# A minibinder at the strands and loops of a MaoC-like protein

The starting design was an 88-residue helical minibinder that sat with its first two helices against a bacterial MaoC-like domain-containing protein. All structures and binding effects described here came from computation, not measurement.

Target sequence: MRYFEDIAVGDRFTSGPLTVEATEIVAFAERFDPQPFHLDAEAAKDTLFRGLAASGWHTAGLTMRMIVGSDARLAGGYIGMGVDEIGWPRPTRPGDVLRIEMEVLEARRSTKRPGQGVLRVKTTTFNQKDEVVQTMTANLLAPGRPA

Starting design: SVEEFRELLERTREKLRAAHEAGDKEGIDRRAYGLAALVNKLESKELKAEFRARVKAAAALDSDAKFRAFAQLLDDIERAYQEQERRR

Computed backbone of the complex, before any changes:
Amino acid sequence: MRYFEDIAVGDRFTSGPLTVEATEIVAFAERFDPQPFHLDAEAAKDTLFRGLAASGWHTAGLTMRMIVGSDARLAGGYIGMGVDEIGWPRPTRPGDVLRIEMEVLEARRSTKRPGQGVLRVKTTTFNQKDEVVQTMTANLLAPGRPA
Amino acid sequence: SVEEFRELLERTREKLRAAHEAGDKEGIDRRAYGLAALVNKLESKELKAEFRARVKAAAALDSDAKFRAFAQLLDDIERAYQEQERRR
Repeated sequence: MRYFEDIAVGDRFTSGPLTVEATEIVAFAERFDPQPFHLDAEAAKDTLFRGLAASGWHTAGLTMRMIVGSDARLAGGYIGMGVDEIGWPRPTRPGDVLRIEMEVLEARRSTKRPGQGVLRVKTTTFNQKDEVVQTMTANLLAPGRPA
Repeated sequence: SVEEFRELLERTREKLRAAHEAGDKEGIDRRAYGLAALVNKLESKELKAEFRARVKAAAALDSDAKFRAFAQLLDDIERAYQEQERRR
């Protein structure tokens, strides 16, 4: 468990493996992104995806699951203050085995909450071929150590 | 598909050899992801469980032993997959 004072710019963390399940792709899409290429493998063949693919938002959830499971655990949990950038350069497929690499880009004391800091963190999600399926740069609240 | 399996198998095999020749310990470690994805293409629950346990055990070895264990795993998984496809 880490406080703001335990984190430095350039710190790196990793997490994985996480297998992507076809049934979870469909279940997520039915609730949150019900497009044919996320719901049905046959329908997906004649789309730009050329087969069943996870919603980008599902890939983001899988990434968050891996962040929470990593050694980068923050005291008080991961409290997002915003996302500067998110991208999906390649689809995530059933059977993919994902991993992440996290890098702390910035660490600064909050002007609004002096006992806390803000981290800017880049998280890159890779498949089993070392190809990038998601990039994300987010701003996170990091509590300071209690007095 | 058969072509997806073959492509991933050969890519994993080549990256494993290259990482070993370069002394790249992290590159060897990352081949566990390719192995896991290959195992996922097997249909037998029993074989998948056995191979997953073997990948986990091999990942705990030092780099020279890990390289040899990963190379053997690639061969064994290929054989299991070929047998699976012959039964179709």

Binder helix 2 lay across the target's Val97–Arg99 strand, reaching Pro17 and the Gln128–Asp130 loop. Helix 1 met that same loop through binder Leu8, Arg11 and Lys15. Each step made one change to the incumbent, the best design up to that point.

## Helix 2 against the target's Gln128 loop

Step 1 made G34Q, where binder Gly34 had only grazed target Gln128. The predicted verdict was strongly destabilizing for binding, and the starting design stayed. No reliable bound structure emerged, possibly because glycine's lack of a side chain had let the helix approach the loop closely.

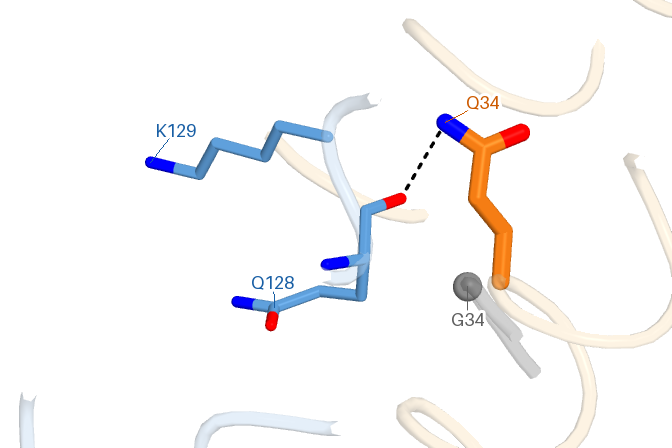
G34Q near target Gln128 and Lys129, with the old residue gray, the new side chain orange and target residues blue. These views use one predicted model apiece and draw its polar contacts as dashes; the discussion ignores those that don't recur across predictions.

Step 2, G34Y, replaced the same glycine beside target Gln128 with an aromatic residue. It rendered the binder far less sticky in the model and was dropped. The variant could not be placed with confidence. Flexible glutamine and bulky tyrosine fared alike, suggesting a shortage of room.

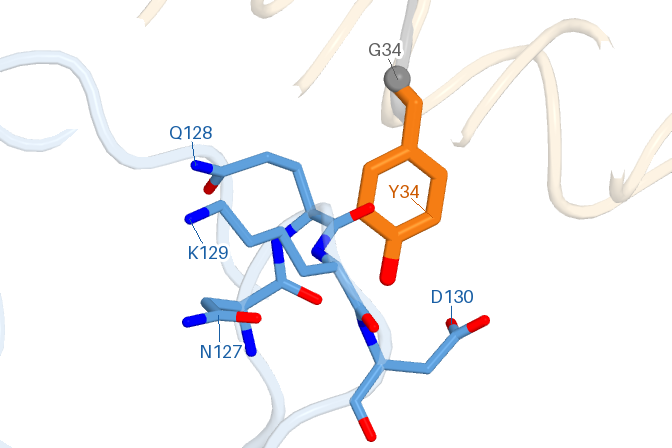
G34Y overlaid on the incumbent's pose, near target Asn127 through Asp130.

Step 3, A37M, lengthened binder Ala37, which rested against target Gln128. Applied to the incumbent, it was predicted to disfavor binding heavily and was not kept. The bound arrangement became uncertain; methionine may have overfilled a space suited to a methyl group.

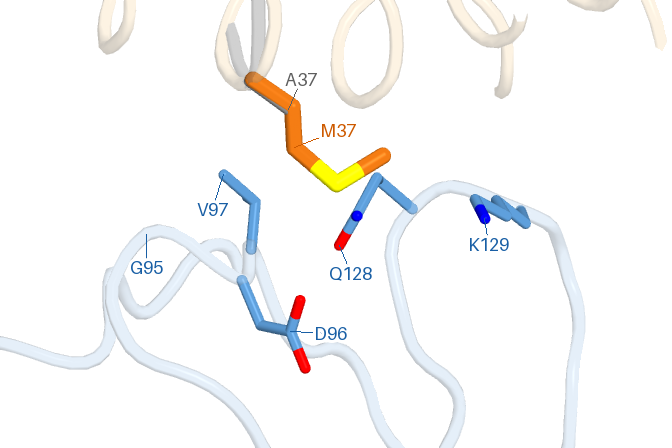
A37M overlaid on the incumbent's pose, near target Gly95, Val97 and Gln128.

Step 4, A37K, put a positive charge where that alanine met target Gln128. The change greatly decreased predicted affinity and was discarded. No dependable complex was found, so any attraction to the nearby target Asp96 apparently could not offset lysine's length.

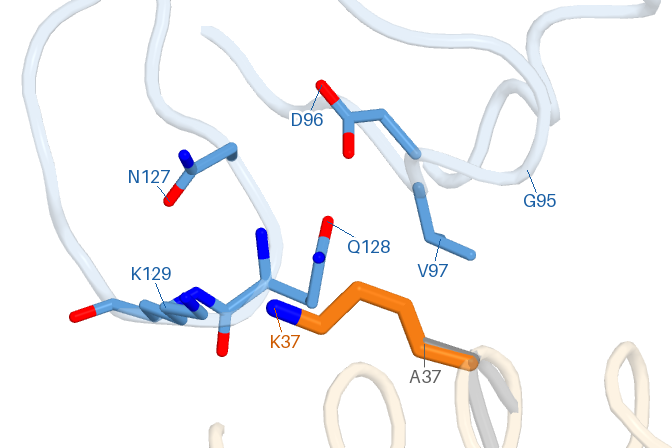
A37K overlaid on the incumbent's pose, near target Asp96, Val97 and Gln128.

Step 5, A37I, offered target Gln128 a branched hydrophobic side chain in place of the alanine. The complex was expected to form far less readily, and Ala37 stayed. Placement was again unclear. Methionine, lysine and isoleucine differ in shape and charge, which left added bulk as the likeliest shared problem.

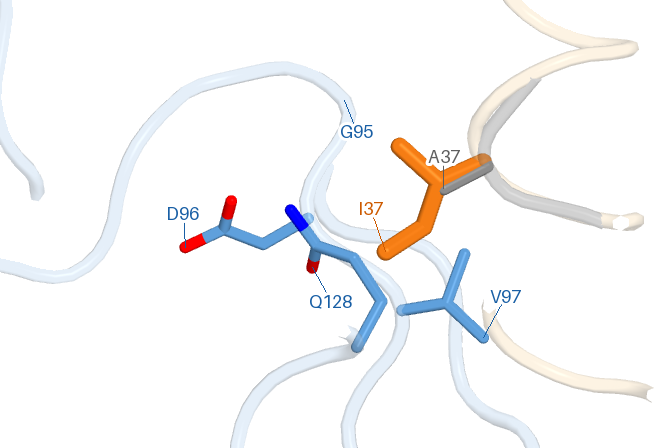
A37I overlaid on the incumbent's pose, near target Gly95, Val97 and Gln128.

## Helix 2 along the target's Val97–Arg99 strand

Step 6, R30H, replaced binder Arg30, which lay against target Arg99 despite their like charges. Of the two designs, the incumbent was by far the better predicted binder and remained. The variant had no well-defined binding position. In this background, arginine's long contact surface may have been worth more than relief from repulsion.

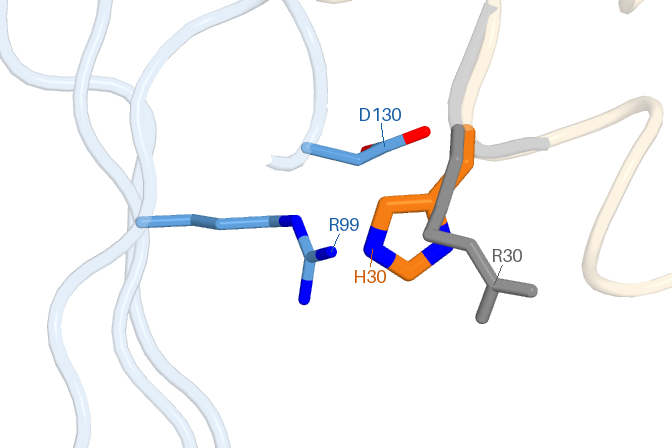
R30H overlaid on the incumbent's pose, near target Arg99 and Asp130.

Step 7, A36L, enlarged binder Ala36, which touched target Val97. The computed verdict was strongly stabilizing for binding, and the variant became the incumbent. Leu36 kept the Val97 contact and reached target Pro17, while binder Asn40 gained a hydrogen bond to the backbone of target Gly95. Leucine probably covered a nonpolar patch that alanine was too short to shield from water.

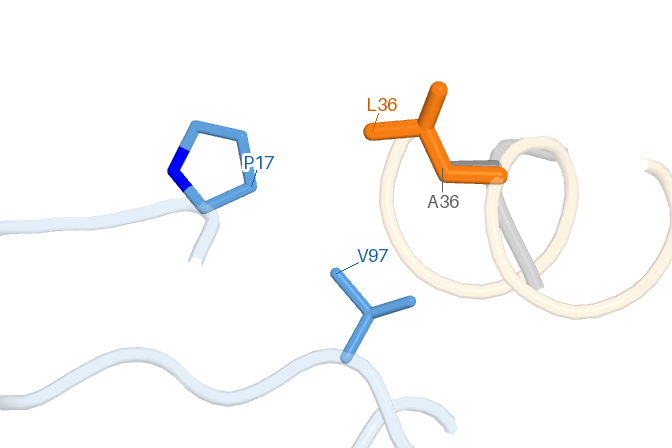
A36L with target Pro17 and Val97.

## Helix 4, away from the contact face

Step 8, F70Y, added a hydroxyl to binder Phe70, which had no persistent target contact. It left the modelled binder about as sticky as before and was not adopted. Tyr70 also stayed clear of the target. Binder Leu8 lost its contact with target Lys129, and binder Arg11 lost a salt bridge it had made to target Glu131 in the incumbent, suggesting that neither was essential.

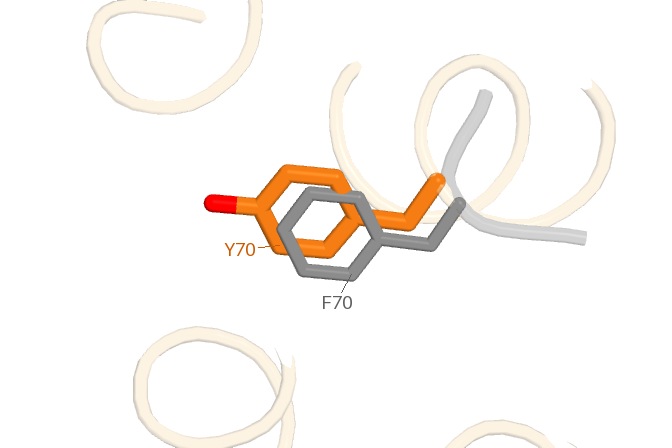
F70Y, with no target residue close enough to draw.

## The charged patch around target Arg99 and Asp130

Step 9, R31L, removed the charge of binder Arg31, which formed a salt bridge with target Asp130. Applied to the incumbent, it sharply disfavored predicted binding and was rejected. No trustworthy complex resulted. Leucine cannot pair with a carboxylate, so the change probably removed an anchor on the loop.

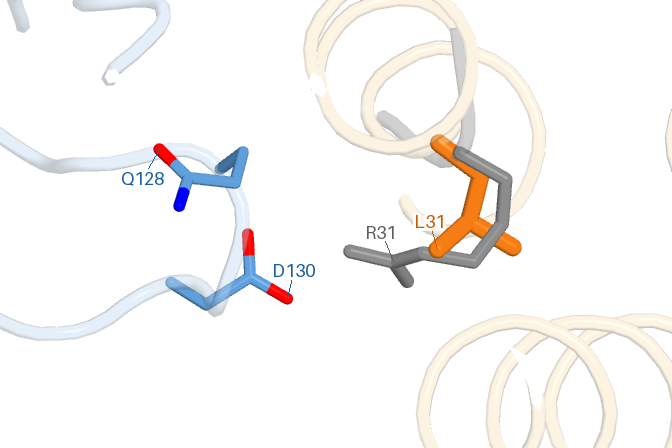
R31L overlaid on the incumbent's pose, near target Gln128 and Asp130.

Step 10, R30D, reversed the charge of binder Arg30, which now bridged to target Glu101 as well as touching target Arg99. Computed affinity decreased greatly, and Arg30 stayed. The model settled on no clear arrangement. Aspartate could in principle attract Arg99, but it is short and may have been repelled by the target's Glu101 and Asp130.

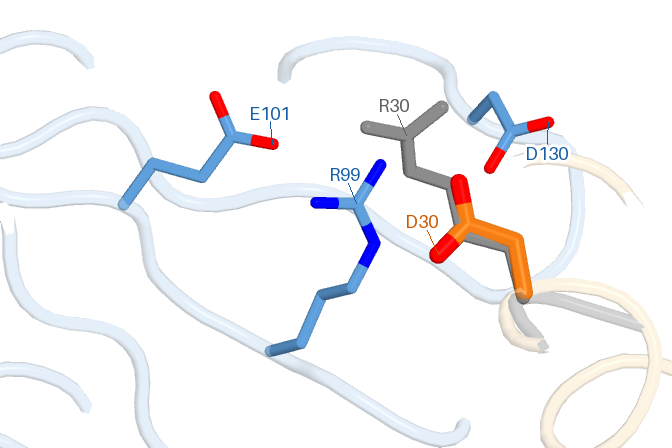
R30D overlaid on the incumbent's pose, near target Arg99, Glu101 and Asp130.

## Packing around target Gln128 and Pro17

Step 11, L8M, altered binder Leu8, which nestled against target Gln128 and Lys129. The complex was predicted to form much less readily, so leucine was retained. Met8 made no lasting target contact, and the bridge from binder Arg11 to target Glu131 disappeared. Since F70Y had lost that bridge at no evident cost, the missing leucine packing was the likelier cause.

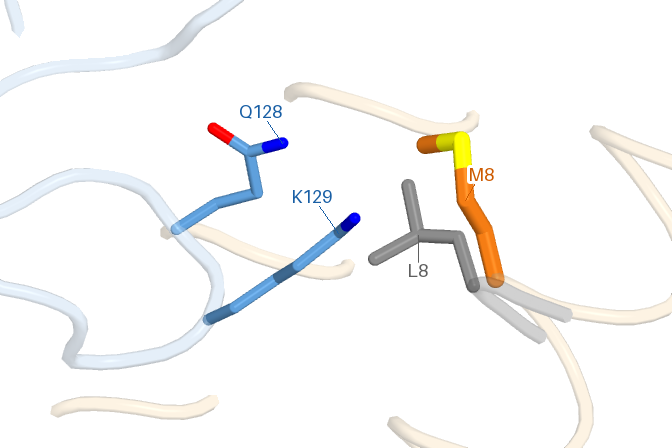
L8M with target Gln128 and Lys129.

Step 12, Y33W, enlarged binder Tyr33, which contacted target Gly16, Pro17, Val97, Leu98, Arg99 and Gln128. The better predicted binder, by a wide margin, was the incumbent, which was kept. The variant's placement was unreliable, perhaps because the larger indole did not fit so enclosed a site.

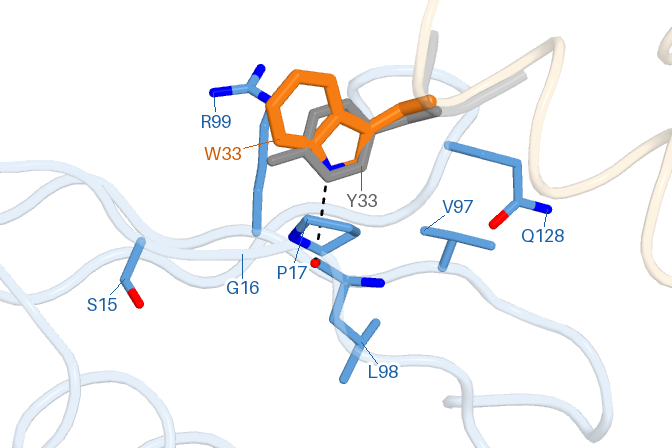
Y33W among target Pro17, Val97, Leu98, Arg99 and Gln128.

Step 13, A32M, extended binder Ala32, which had no consistent contact with the target. The predicted verdict was stabilizing for binding, and the change was carried forward with A36L. Met32 reached target Pro17, probably widening the nonpolar contact beside binder Leu36. The gain came despite the loss of the bridge between binder Arg11 and target Glu131.

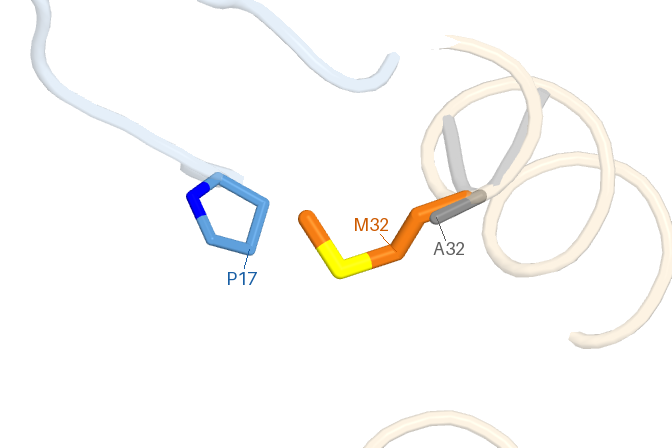
A32M with target Pro17.

Step 14 repeated Y33W with Met32 present; binder Tyr33 still touched the same target residues. The change rendered the binder much less sticky in the prediction and was dropped. This time Trp33 kept the tyrosine's partners and added a hydrogen bond to the backbone of target Leu98. Those contacts did not explain the loss, though a strained fit remained possible.

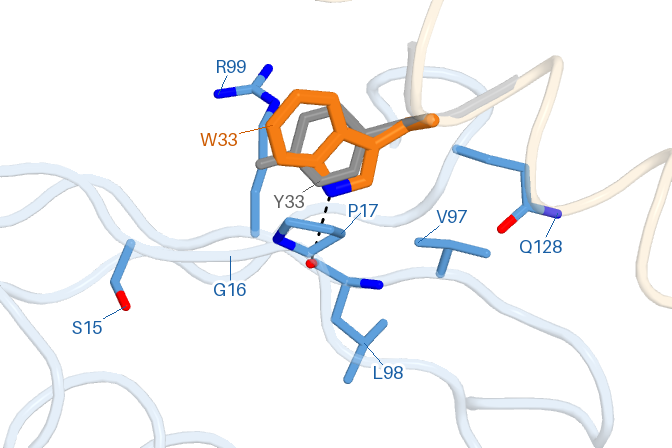
Y33W among target Gly16, Pro17, Val97, Leu98, Arg99 and Gln128.

Step 15, Y33I, removed the aromatic ring from that same site between target Pro17 and Gln128. It was computed to disfavor binding strongly, and Tyr33 stayed. Ile33 touched target Pro17, Val97, Arg99 and Gln128 but missed Gly16 and Leu98. Binder Ala37 gained contact with target Val97, while binder Lys15 lost its hydrogen bond to the backbone of target Lys129. Together with tryptophan, this suggested a site matched to tyrosine's size and shape.

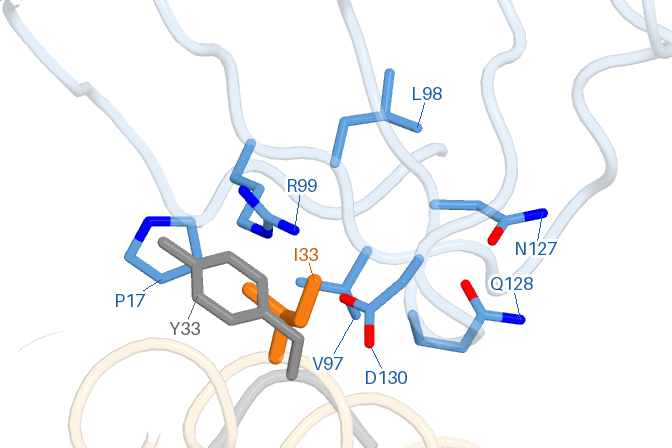
Y33I among target Pro17, Val97, Arg99 and Gln128.

## Both helices around the target's Gln128–Glu131 stretch

Step 16, R11D, reversed the charge of binder Arg11, which leaned on target Lys129 and hydrogen-bonded to its backbone. The change increased predicted affinity and joined the incumbent. Asp11 still touched Lys129, without the hydrogen bond. Binder Arg30 moved its salt bridge from target Glu101 to Asp130, and binder Lys15 lost its own bridge to Asp130. A negative charge probably suited the neighborhood of target Lys129 better, although no direct salt bridge to it appeared.

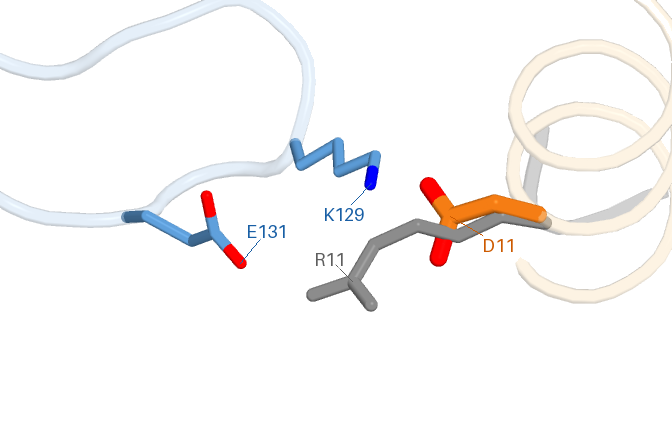
R11D with target Lys129 and Glu131.

Step 17 repeated R30H, with binder Arg30 now bridging to target Asp130 while still lying against target Arg99. The complex was expected to form about as readily, and the incumbent stayed. His30 touched Arg99 and hydrogen-bonded to it, while binder Glu26 came near the like-charged target Glu101. Gains and losses may have cancelled. The changes adopted since step 6 perhaps made the interface less dependent on this arginine.

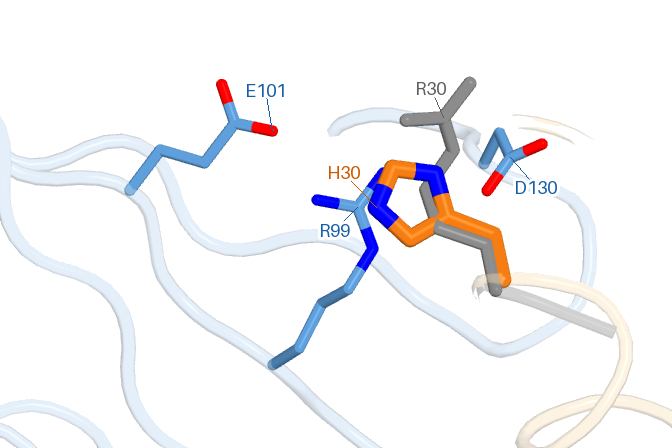
R30H with target Arg99, Glu101 and Asp130.

Step 18 repeated A37M, with binder Ala37 still against target Gln128. Of the two, the incumbent was much the better predicted binder and was retained. Met37 touched target Gly95 and Gln128, but binder Asn40 lost its hydrogen bond to Gly95, and binder Arg30 switched from target Asp130 back to Glu101. As with the earlier replacements here, extra bulk probably disturbed the seating of helix 2.

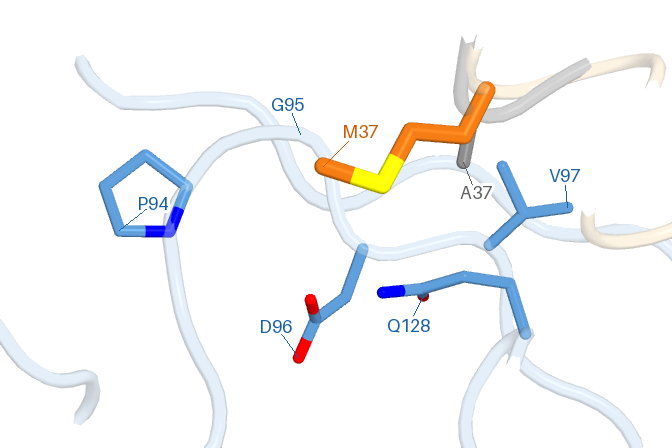
A37M with target Gly95, Val97 and Gln128.

## The whole interface

The best design overall carried R11D, A32M and A36L. It was predicted to bind far better than the start, and its interface was modelled with confidence.

Final design: SVEEFRELLEDTREKLRAAHEAGDKEGIDRRMYGLLALVNKLESKELKAEFRARVKAAAALDSDAKFRAFAQLLDDIERAYQEQERRR

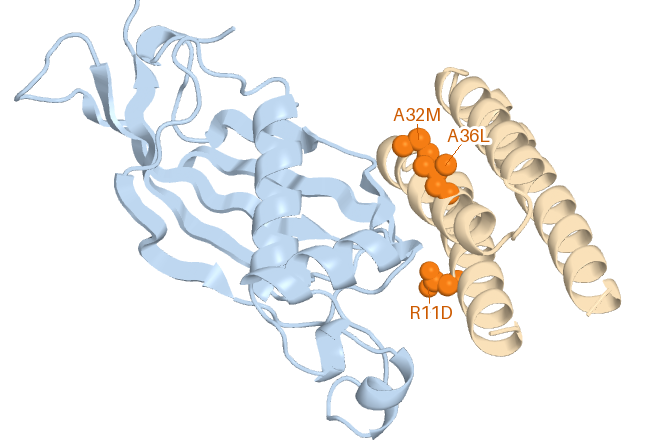
The final complex, with the target pale blue, the binder pale orange and the side chains that differ from the start as orange spheres.

The predictions favored a binder whose helix 2 centered on Tyr33, fitted among target Pro17, the Val97–Arg99 strand and Gln128. Beside it, they favored larger nonpolar side chains over alanine: Leu36 against target Pro17 and Val97, and Met32 against Pro17. Binder Asn40 supplied a hydrogen bond to the backbone of target Gly95, though it was never varied.

At the target's loop, they favored binder Leu8 for packing, a positive Arg31 for target Asp130, and aspartate over arginine at binder position 11, beside target Lys129. Binder position 30 suited arginine, with histidine tolerated only in the improved background.

The changes to avoid in the binder, on these predictions, were bulk at Gly34 or Ala37, tryptophan or isoleucine at 33, aspartate at 30, leucine at 31 and methionine at 8. Added size helped where it reached the nonpolar surface around target Pro17, whereas positions 34 and 37, facing target Gln128, did best when left small.